Biochemist: The target is a lipoprotein SmpA/OmlA domain-containing protein from Gammaproteobacteria.

Target sequence: MPPIKHLALPAVLTTLLAACASTQPLEDQSGTNLVDTTQPIYTLVNLHPDQQRKRLYTVNYQQDGLIPRCTQVDLQDYSNKSITFKETKTDTVYTLIRHKSSPDFAKYLQGYFGTECTATNNLTLSSLDKKGIGQGKALTGMTKEGVTLAIGFPPEHTTPSLKNNEWMYWSNRWNKFIVIFNDKGLVERIQD

Starting minibinder: QSYLPYDDDDIEEDDIDQDNANLLAYARKMARRGPDASPQELAELYDALQRMIERNLRRAAAQ

Predicted structure:
């Protein structure tokens, strides 16, 4: 007589892995639900994770890692506090943590993920923009578009409009730098 | 408008040592500025260092 309780242990473990539920739609700018889509999902701009911990924040901390734009990912688990995603080529899993001072995940996803991404070499950009994007850095002489592709968006709580010529970024929760654009919309200097 | 984060709640437990190191690096940056450091930034740094000390005291008491 086999003990039924031994056959139920896998089912109990399965129920303890309760599926994560989204409390908000996770859609790109076109309205595609990025959790449920069968289309490939790509990073739209470079991401700068903590490479050791595989961790990012919605305020776009400029940490030591680089996930190049147009990297294919799978969105996995999500909650009010975090989203995990996997880089499909390496199977590396990252955790995106919601920062209290940033927009909710829906707004973050609209700027950072999508179902289409034009490779940097096929964009109409200067060679300096393409260099900065490849390095994941804002370089003197880059355009605002180039900077956005290279290091993402400045957090809204300290840069409420991208029309501003001073974009404040954070390297961690203490240290910051400012990308300063001249009147022609080109990076004049980086102030830290 | 504050340049320092208000988000102690956002730091993960396994990040505390790195965050303390980052705060001390920021403090060294402010010390290098000397009289050019703004009074507001210095006051915020003072408050951040106090919170770091309190957090470390709580961690030590929990051991």
């Amino acid at each position: 007589m086999p003990p039924i309780k031994h056959l139920a242990l896998p089912a109990v473990l399965t129920t303890l892995l309760a599926a994560c539920a989204s409390t908000q739609p996770l859609e790109d700018q076109s309205g595609t639900n990025l959790v449920d889509t069968t289309q490939p999902i790509y990073t739209l701009v470079n991401l700068h994770p903590d490479q050791q911990r595989k961790r990012l924040y919605t305020v776009n901390y400029q940490q030591d890692g680089l996930i190049p734009r147009c990297t294919q990912v799978d969105l996995q688990d999500y909650s009010n506090k975090s989203i995990t995603f996997k880089e499909t080529k390496t199977d590396t899993v990252y955790t995106l943590i919601r920062h209290k001072s940033s927009p909710d995940f829906a707004k973050y996803l609209q700027g950072y993920f999508g179902t289409e991404c034009t490779a940097t070499n096929n964009l109409t950009l200067s060679s300096l923009d393409k260099k900065g994007i490849g390095q994941g850095k804002a370089l003197t002489g880059m355009t605002k578009e180039g900077v956005t592709l290279a290091i993402g968006f400045p957090p809204e709580h300290t840069t409420p409009s991208l029309k501003n010529n001073e974009w404040m970024y954070w390297s961690n929760r203490w240290n910051k730098f400012i990308v300063i654009f001249n009147d022609k919309g080109l990076v004049e200097r980086i102030q830290d | 408008q504050s340049y320092l984060p208000y988000d102690d709640d956002d730091i993960e437990e396994d990040d505390i040592d790195q965050d303390n190191a980052n705060l001390l690096a920021y403090a060294r940056k402010m010390a290098r500025r000397g009289p050019d450091a703004s009074p507001q930034e210095l006051a915020e740094l003072y408050d951040a260092l106090q919170r770091m000390i309190e957090r470390n005291l709580r961690r030590a008491a929990a051991q």

Structural biologist: Every structure and effect on binding here is a model's prediction, presumably reasonable but unmeasured.

Biochemist: How does Pro5Asp/Asp19Gln affect the binder's recognition of the target?

Structural biologist: Predicted recognition suffers. Pro5 and Asp19 both lie against target Arg173 and Trp174, with Asp19 forming a salt bridge to the arginine. The candidate cannot be placed reliably, so the cause is uncertain.

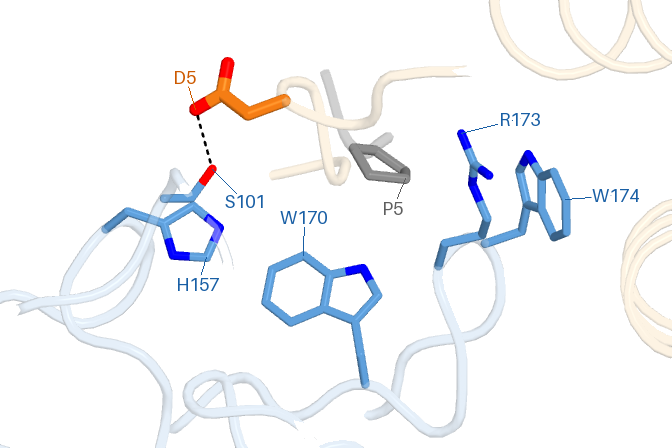
Pro5Asp near target Arg173 and Trp174, with the old side chain gray, the new orange and target residues blue. The close-ups each come from a single predicted structure, whose polar contacts are dashed; a bond that most other predictions lack is treated as absent in the text.

Biochemist: Would you keep Asp10Gln/Gln18Ala or drop it?

Structural biologist: Either way; predicted binding hardly shifts. Gln10 gains a hydrogen bond to target Lys100's backbone, while Gln18 only grazed target Arg53. The parent stays.

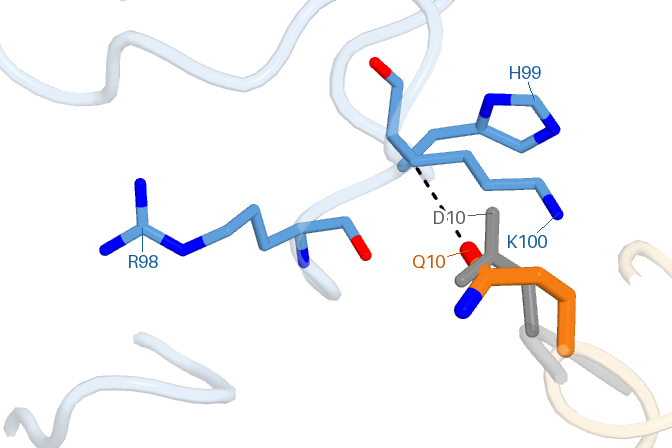
Asp10Gln near target His99 and Lys100.

Biochemist: Is Asp9Glu/Asp15Glu likely to make the binder stickier?

Structural biologist: Yes, it is predicted to be stickier, and it becomes the parent. Loop residue 9, previously unengaged, forms a salt bridge with target Lys100. In the first helix, Glu15 gives up aspartate's salt bridge to target Arg53 but keeps its bonds to Arg55 and Tyr57, and now rests against all three. The extra methylene may improve the fit.

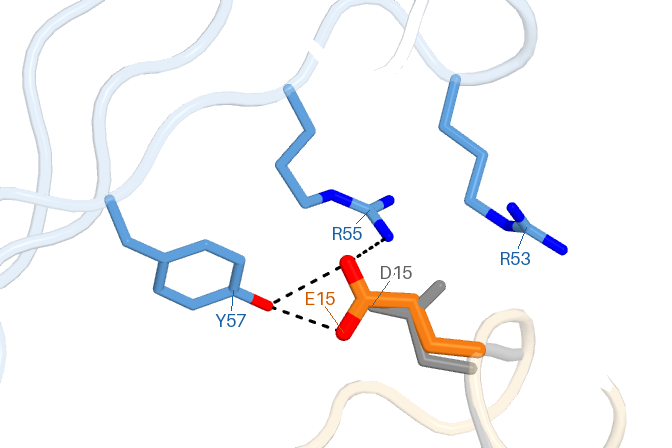
Asp15Glu with target Arg53, Arg55 and Tyr57.

Biochemist: Does Gln18Thr/Tyr26Arg push affinity up or down?

Structural biologist: Neither, the model suggests. Thr18 gains a hydrogen bond to target Arg53. Arg26 lies against target Trp174 as tyrosine did, but brings positive charge near target Lys176, so the effects may cancel.

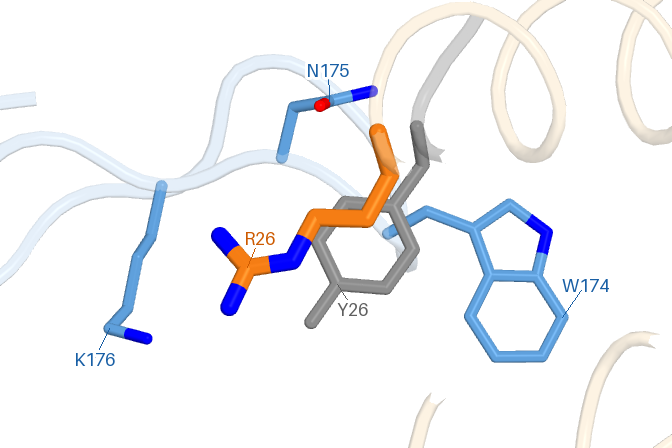
Tyr26Arg beside target Trp174 and Lys176.

Biochemist: Would Glu9Asp/Asp10Glu hurt the binder's grip?

Structural biologist: No, predicted binding holds steady. Asp9 still pairs with target Lys100, and Glu10 adds hydrogen bonds to target His99 and Lys100. Since residue 9 reverts harmlessly here, Glu15 probably explains the earlier gain.

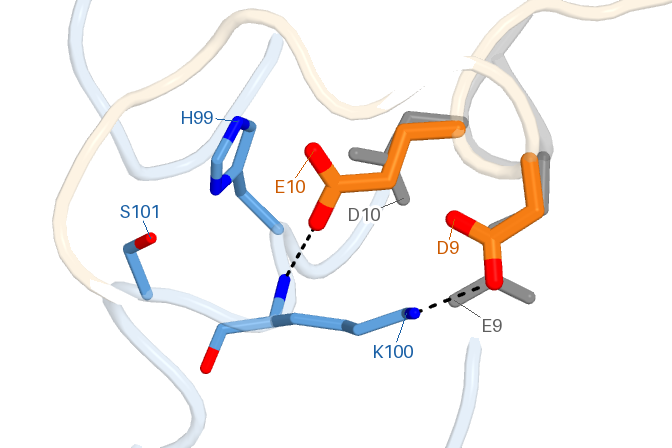
Asp10Glu and Glu9Asp near target His99 and Lys100.

Biochemist: Characterise the binding outcome of Glu15Asp/Arg51Lys.

Structural biologist: Impaired binding is predicted. Asp15 regains its salt bridge to target Arg53 but loses glutamate's packing. Lys51, in the second helix, avoids arginine's close approach to target Arg173, which should if anything help. That again points to glutamate's length.

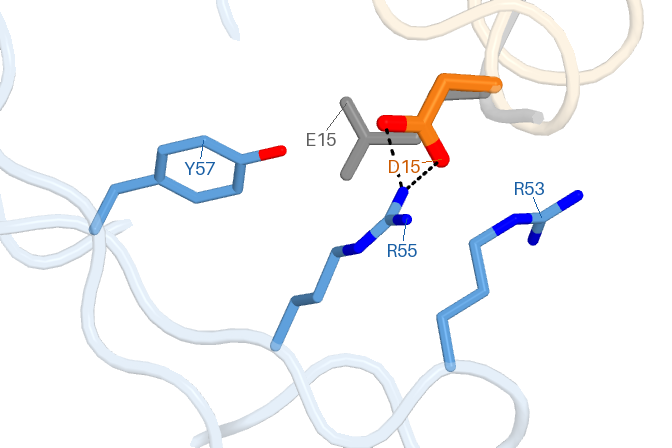
Glu15Asp with target Arg53, Arg55 and Tyr57.

Biochemist: Help me understand what Glu12Phe/Arg33Ser does to recognition.

Structural biologist: It looks essentially the same in the model. Phe12 lies on target Arg55 and Ile97 as glutamate did, suggesting that charge is dispensable there. Ser33 forfeits only a glancing contact with target Asp192.

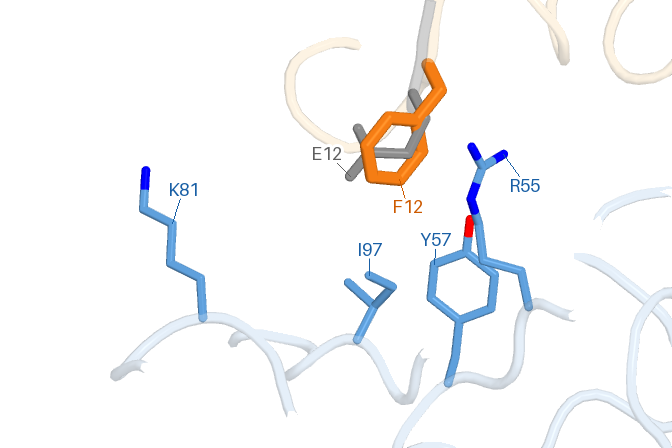
Glu12Phe near target Arg55 and Ile97.

Biochemist: Keep or drop Asp8Ser/Asp14Val?

Structural biologist: Drop it; predicted binding falls sharply. Ser8 loses a salt bridge to target Arg173, and Val14 loses one to target Arg55, although its backbone still bonds to target Arg53. This basic surface probably needs acidic partners, but I cannot apportion the loss.

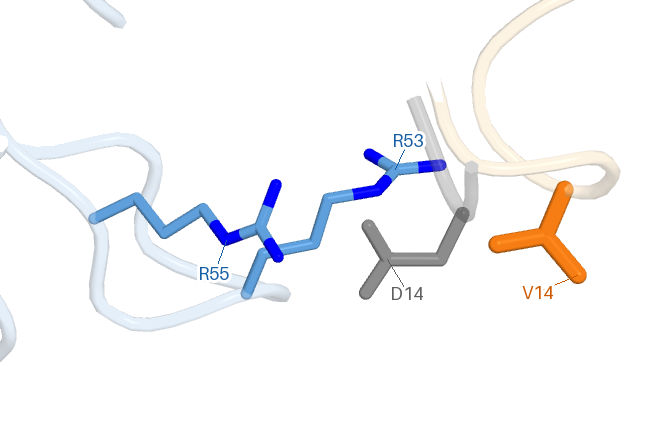
Asp14Val beside target Arg53 and Arg55.

Biochemist: Should Asp19Tyr/Glu41Trp be stickier than the parent?

Structural biologist: No, it is predicted to be far less sticky, with no dependable binding arrangement. The substitutions remove Asp19's bonds to target Arg173 and Trp174, and Glu41's salt bridge to target Lys176. Both candidates lacking Asp19 lose a reliable placement, which casts suspicion on that position.

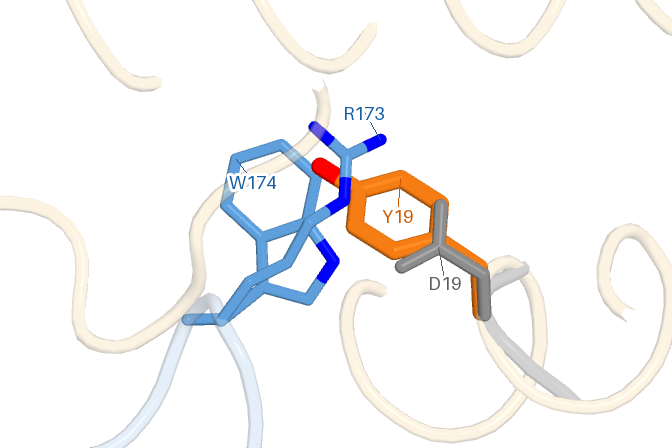
Asp19Tyr laid onto the parent's pose, near target Arg173 and Trp174.

Biochemist: Which way does Glu9Ala/Ile11Thr move affinity?

Structural biologist: Neither way, by prediction. Ala9 abandons the salt bridge to target Lys100, while Thr11 swaps packing against target Arg173 for a hydrogen bond. Either that compensates, or the bridge contributes little.

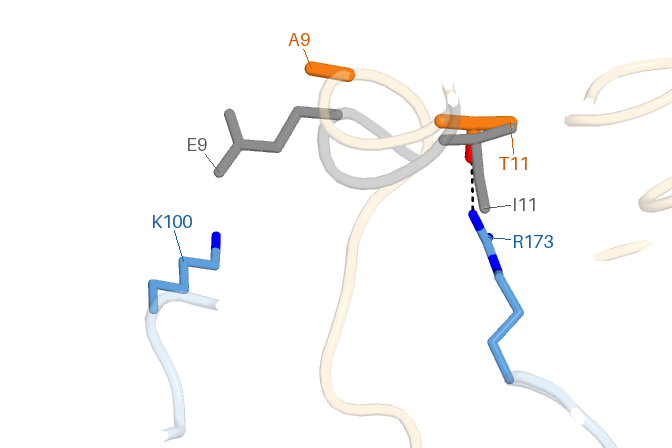
Ile11Thr and Glu9Ala near target Arg173 and Lys100.

Biochemist: Would Ile11Leu/Glu15Lys weaken the grip?

Structural biologist: Yes, the expected weakening is large. Leu11 only brushes target Arg173. Lys15 pairs with target Asp50, but loses Arg55 and Tyr57 and puts its charge beside Arg53. Reversing the charge among the target's arginines is the likelier cause.

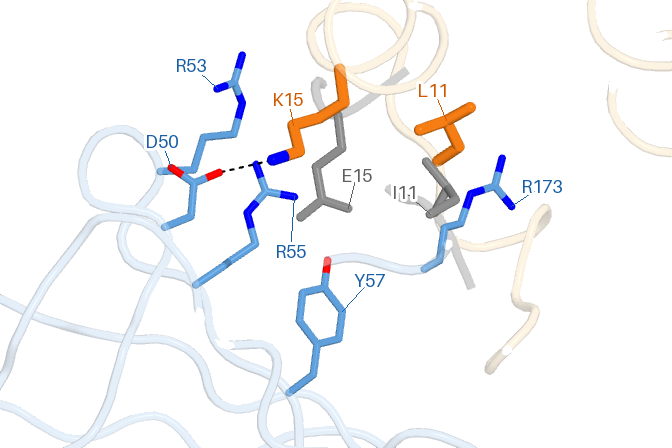
Glu15Lys and Ile11Leu with target Asp50, Arg53, Arg55, Tyr57 and Arg173.

Biochemist: What is the binding outcome of Gln1Phe/Glu41Met?

Structural biologist: Unchanged, as modelled. Residue 1 has no lasting contact in either form, and Met41 gives up the salt bridge to target Lys176. That bridge appears expendable, which further implicates Asp19 in the Asp19Tyr/Glu41Trp result.

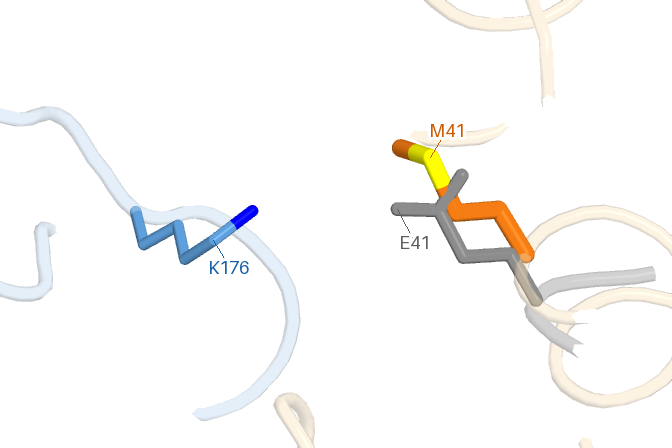
Glu41Met near target Lys176.

Biochemist: I wonder how Tyr6Trp/Asp7Leu affects recognition.

Structural biologist: Predicted recognition improves greatly, making this the parent. Tyr6 lay among target Val59, His99, Ser101 and His157. Trp6 loses Ser101 and a hydrogen bond to His157, but spreads onto Tyr61, Pro155, Trp170 and Arg173, keeping its backbone bond to that arginine. Leu7 trades a salt bridge with target Lys100 for packing on target Trp174.

Nearby, binder Leu4 and Pro5 settle onto target Trp174 and Trp170, and Asp8 leaves target Arg173 for Lys100's backbone. Burying more nonpolar surface on this aromatic patch plausibly explains the gain, though neither substitution is tested alone.

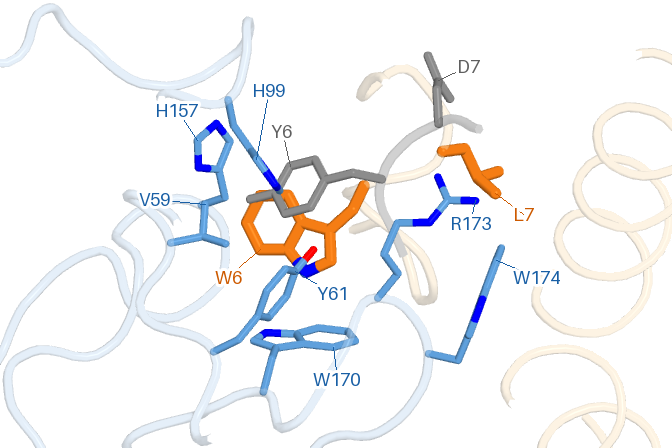
Tyr6Trp and Asp7Leu among target Val59, Tyr61, His99, His157, Trp170, Arg173 and Trp174.

Biochemist: Would you keep Asp10Glu/Ile11Trp?

Structural biologist: Drop it; predicted binding suffers badly. In this parent Asp10 forms a salt bridge with target Lys100, which Glu10 loses. Trp11 reaches beyond target Arg173 to Tyr57 and Tyr61, but binder residues 8 and 9 lose their bonds to target Lys100. The bulky ring may displace the loop.

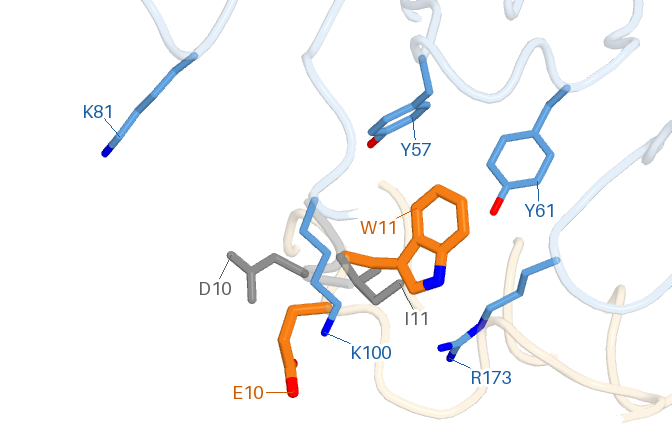
Ile11Trp and Asp10Glu near target Tyr57, Tyr61, Lys100 and Arg173.

Biochemist: Is Glu9Asp/Ala48Val likely to add stickiness?

Structural biologist: No, the model makes it much less sticky. Glu9 now hydrogen-bonds to target Lys100 and Ser101; Asp9 exchanges those bonds for a Lys100 salt bridge and a backbone bond to target Arg173. Val48 touches target Trp174 as alanine did, but binder Trp6 loses some packing. Glu9Asp was tolerated earlier, so either the loop has become more demanding or valine crowds the interface.

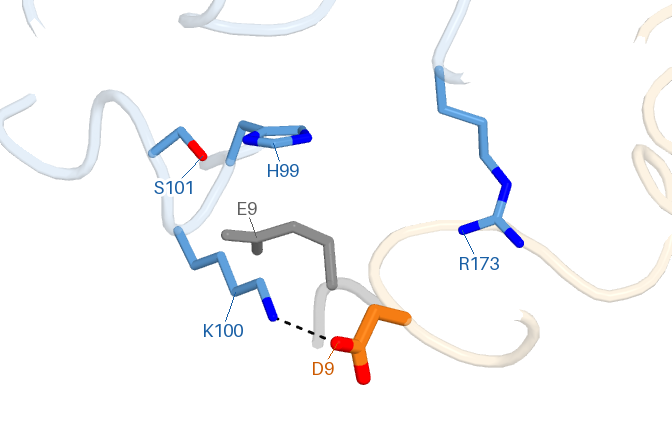
Glu9Asp with target His99, Lys100, Ser101 and Arg173.

Biochemist: Up or down for affinity with Glu15Ala/Ala48Leu?

Structural biologist: Steeply down, by prediction. Ala15 still touches target Arg53 but cannot bond to Arg55 or Tyr57. Leu48 remains against target Trp174, where its bulk may also cost something.

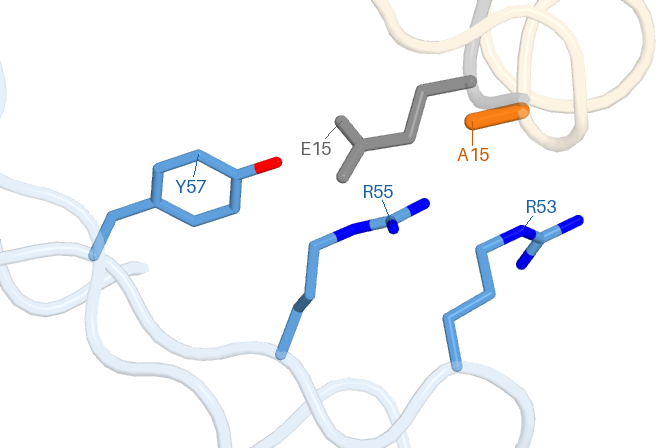
Glu15Ala beside target Arg53, Arg55 and Tyr57.

Biochemist: Does Leu4Ile/Glu9Pro hurt the grip?

Structural biologist: Yes, weaker binding is expected. Ile4 comes away from target Trp174, Pro9 loses glutamate's contacts with target His99, Lys100 and Ser101, and binder Trp6 sheds some packing. Branching at 4 or proline's rigidity at 9 could reshape the loop.

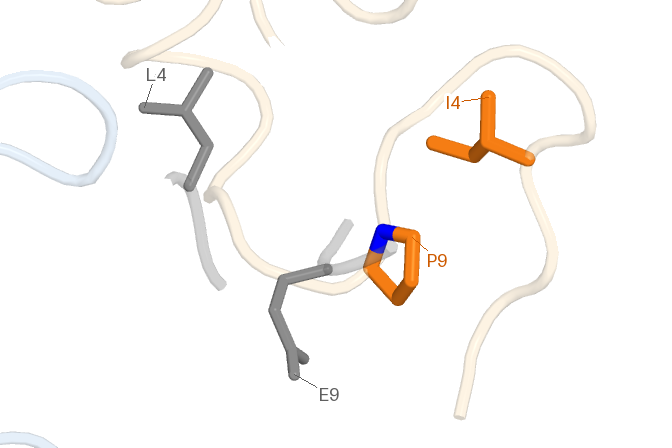
Glu9Pro and Leu4Ile, with the old binder laid onto the new pose and no target residue near enough to draw.

Biochemist: Characterise the outcome of Tyr3Arg/Leu23Phe.

Structural biologist: Severely impaired binding is predicted. Arg3 loses only a faint contact with target Trp170, and Phe23 lies on target Trp174 as leucine did. Those contacts hardly explain it, though binder Pro5 and Trp6 lose packing, perhaps because the larger ring shifts the fit.

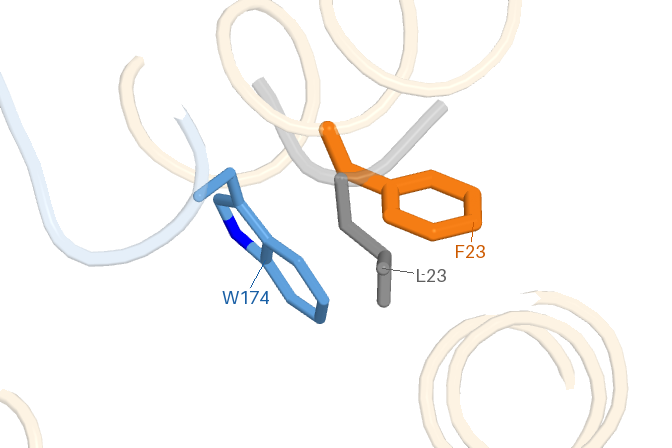
Leu23Phe against target Trp174.

Biochemist: Which design is best overall?

Structural biologist: The one carrying Tyr6Trp/Asp7Leu/Asp9Glu/Asp15Glu, which has a confidently modelled interface and is predicted to bind far better than the start.

Its sequence is: QSYLPWLDEDIEEDEIDQDNANLLAYARKMARRGPDASPQELAELYDALQRMIERNLRRAAAQ

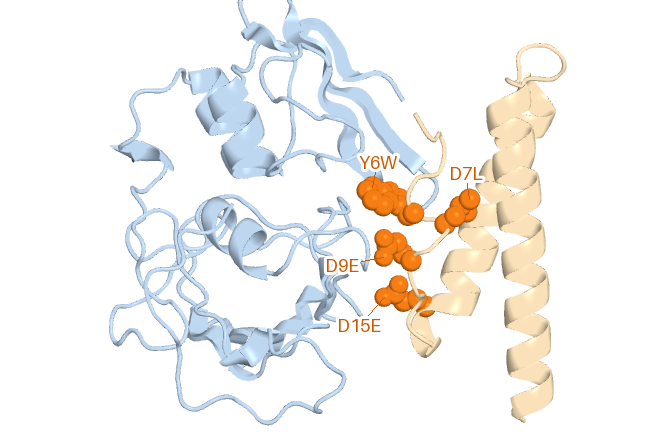
The final complex, with the target pale blue, the binder pale orange and side chains that differ from the start as orange spheres.

Biochemist: What does this target want from a binder?

Structural biologist: The predictions favor a nonpolar loop segment backed by well-placed acids. Binder Trp6 covers the patch around target Tyr61, His157 and Trp170, while Leu4, Leu7, Leu23, Tyr26 and Ala48 surround target Trp174. Among the binder's acids, Asp14 and Glu15 meet target Arg53 and Arg55, with glutamate apparently the better length at 15. Asp19 holds target Arg173 and Trp174, and Glu9 and Asp10 engage the target's Lys100 loop.

Binder positions 1, 12, 18, 33 and 41 look tolerant, at least in earlier parents. The predictions argue against removing the acids at 14, 15 or 19, putting proline at 9, or adding bulk at 11, 23 or 48, although each of these warnings rests on paired substitutions.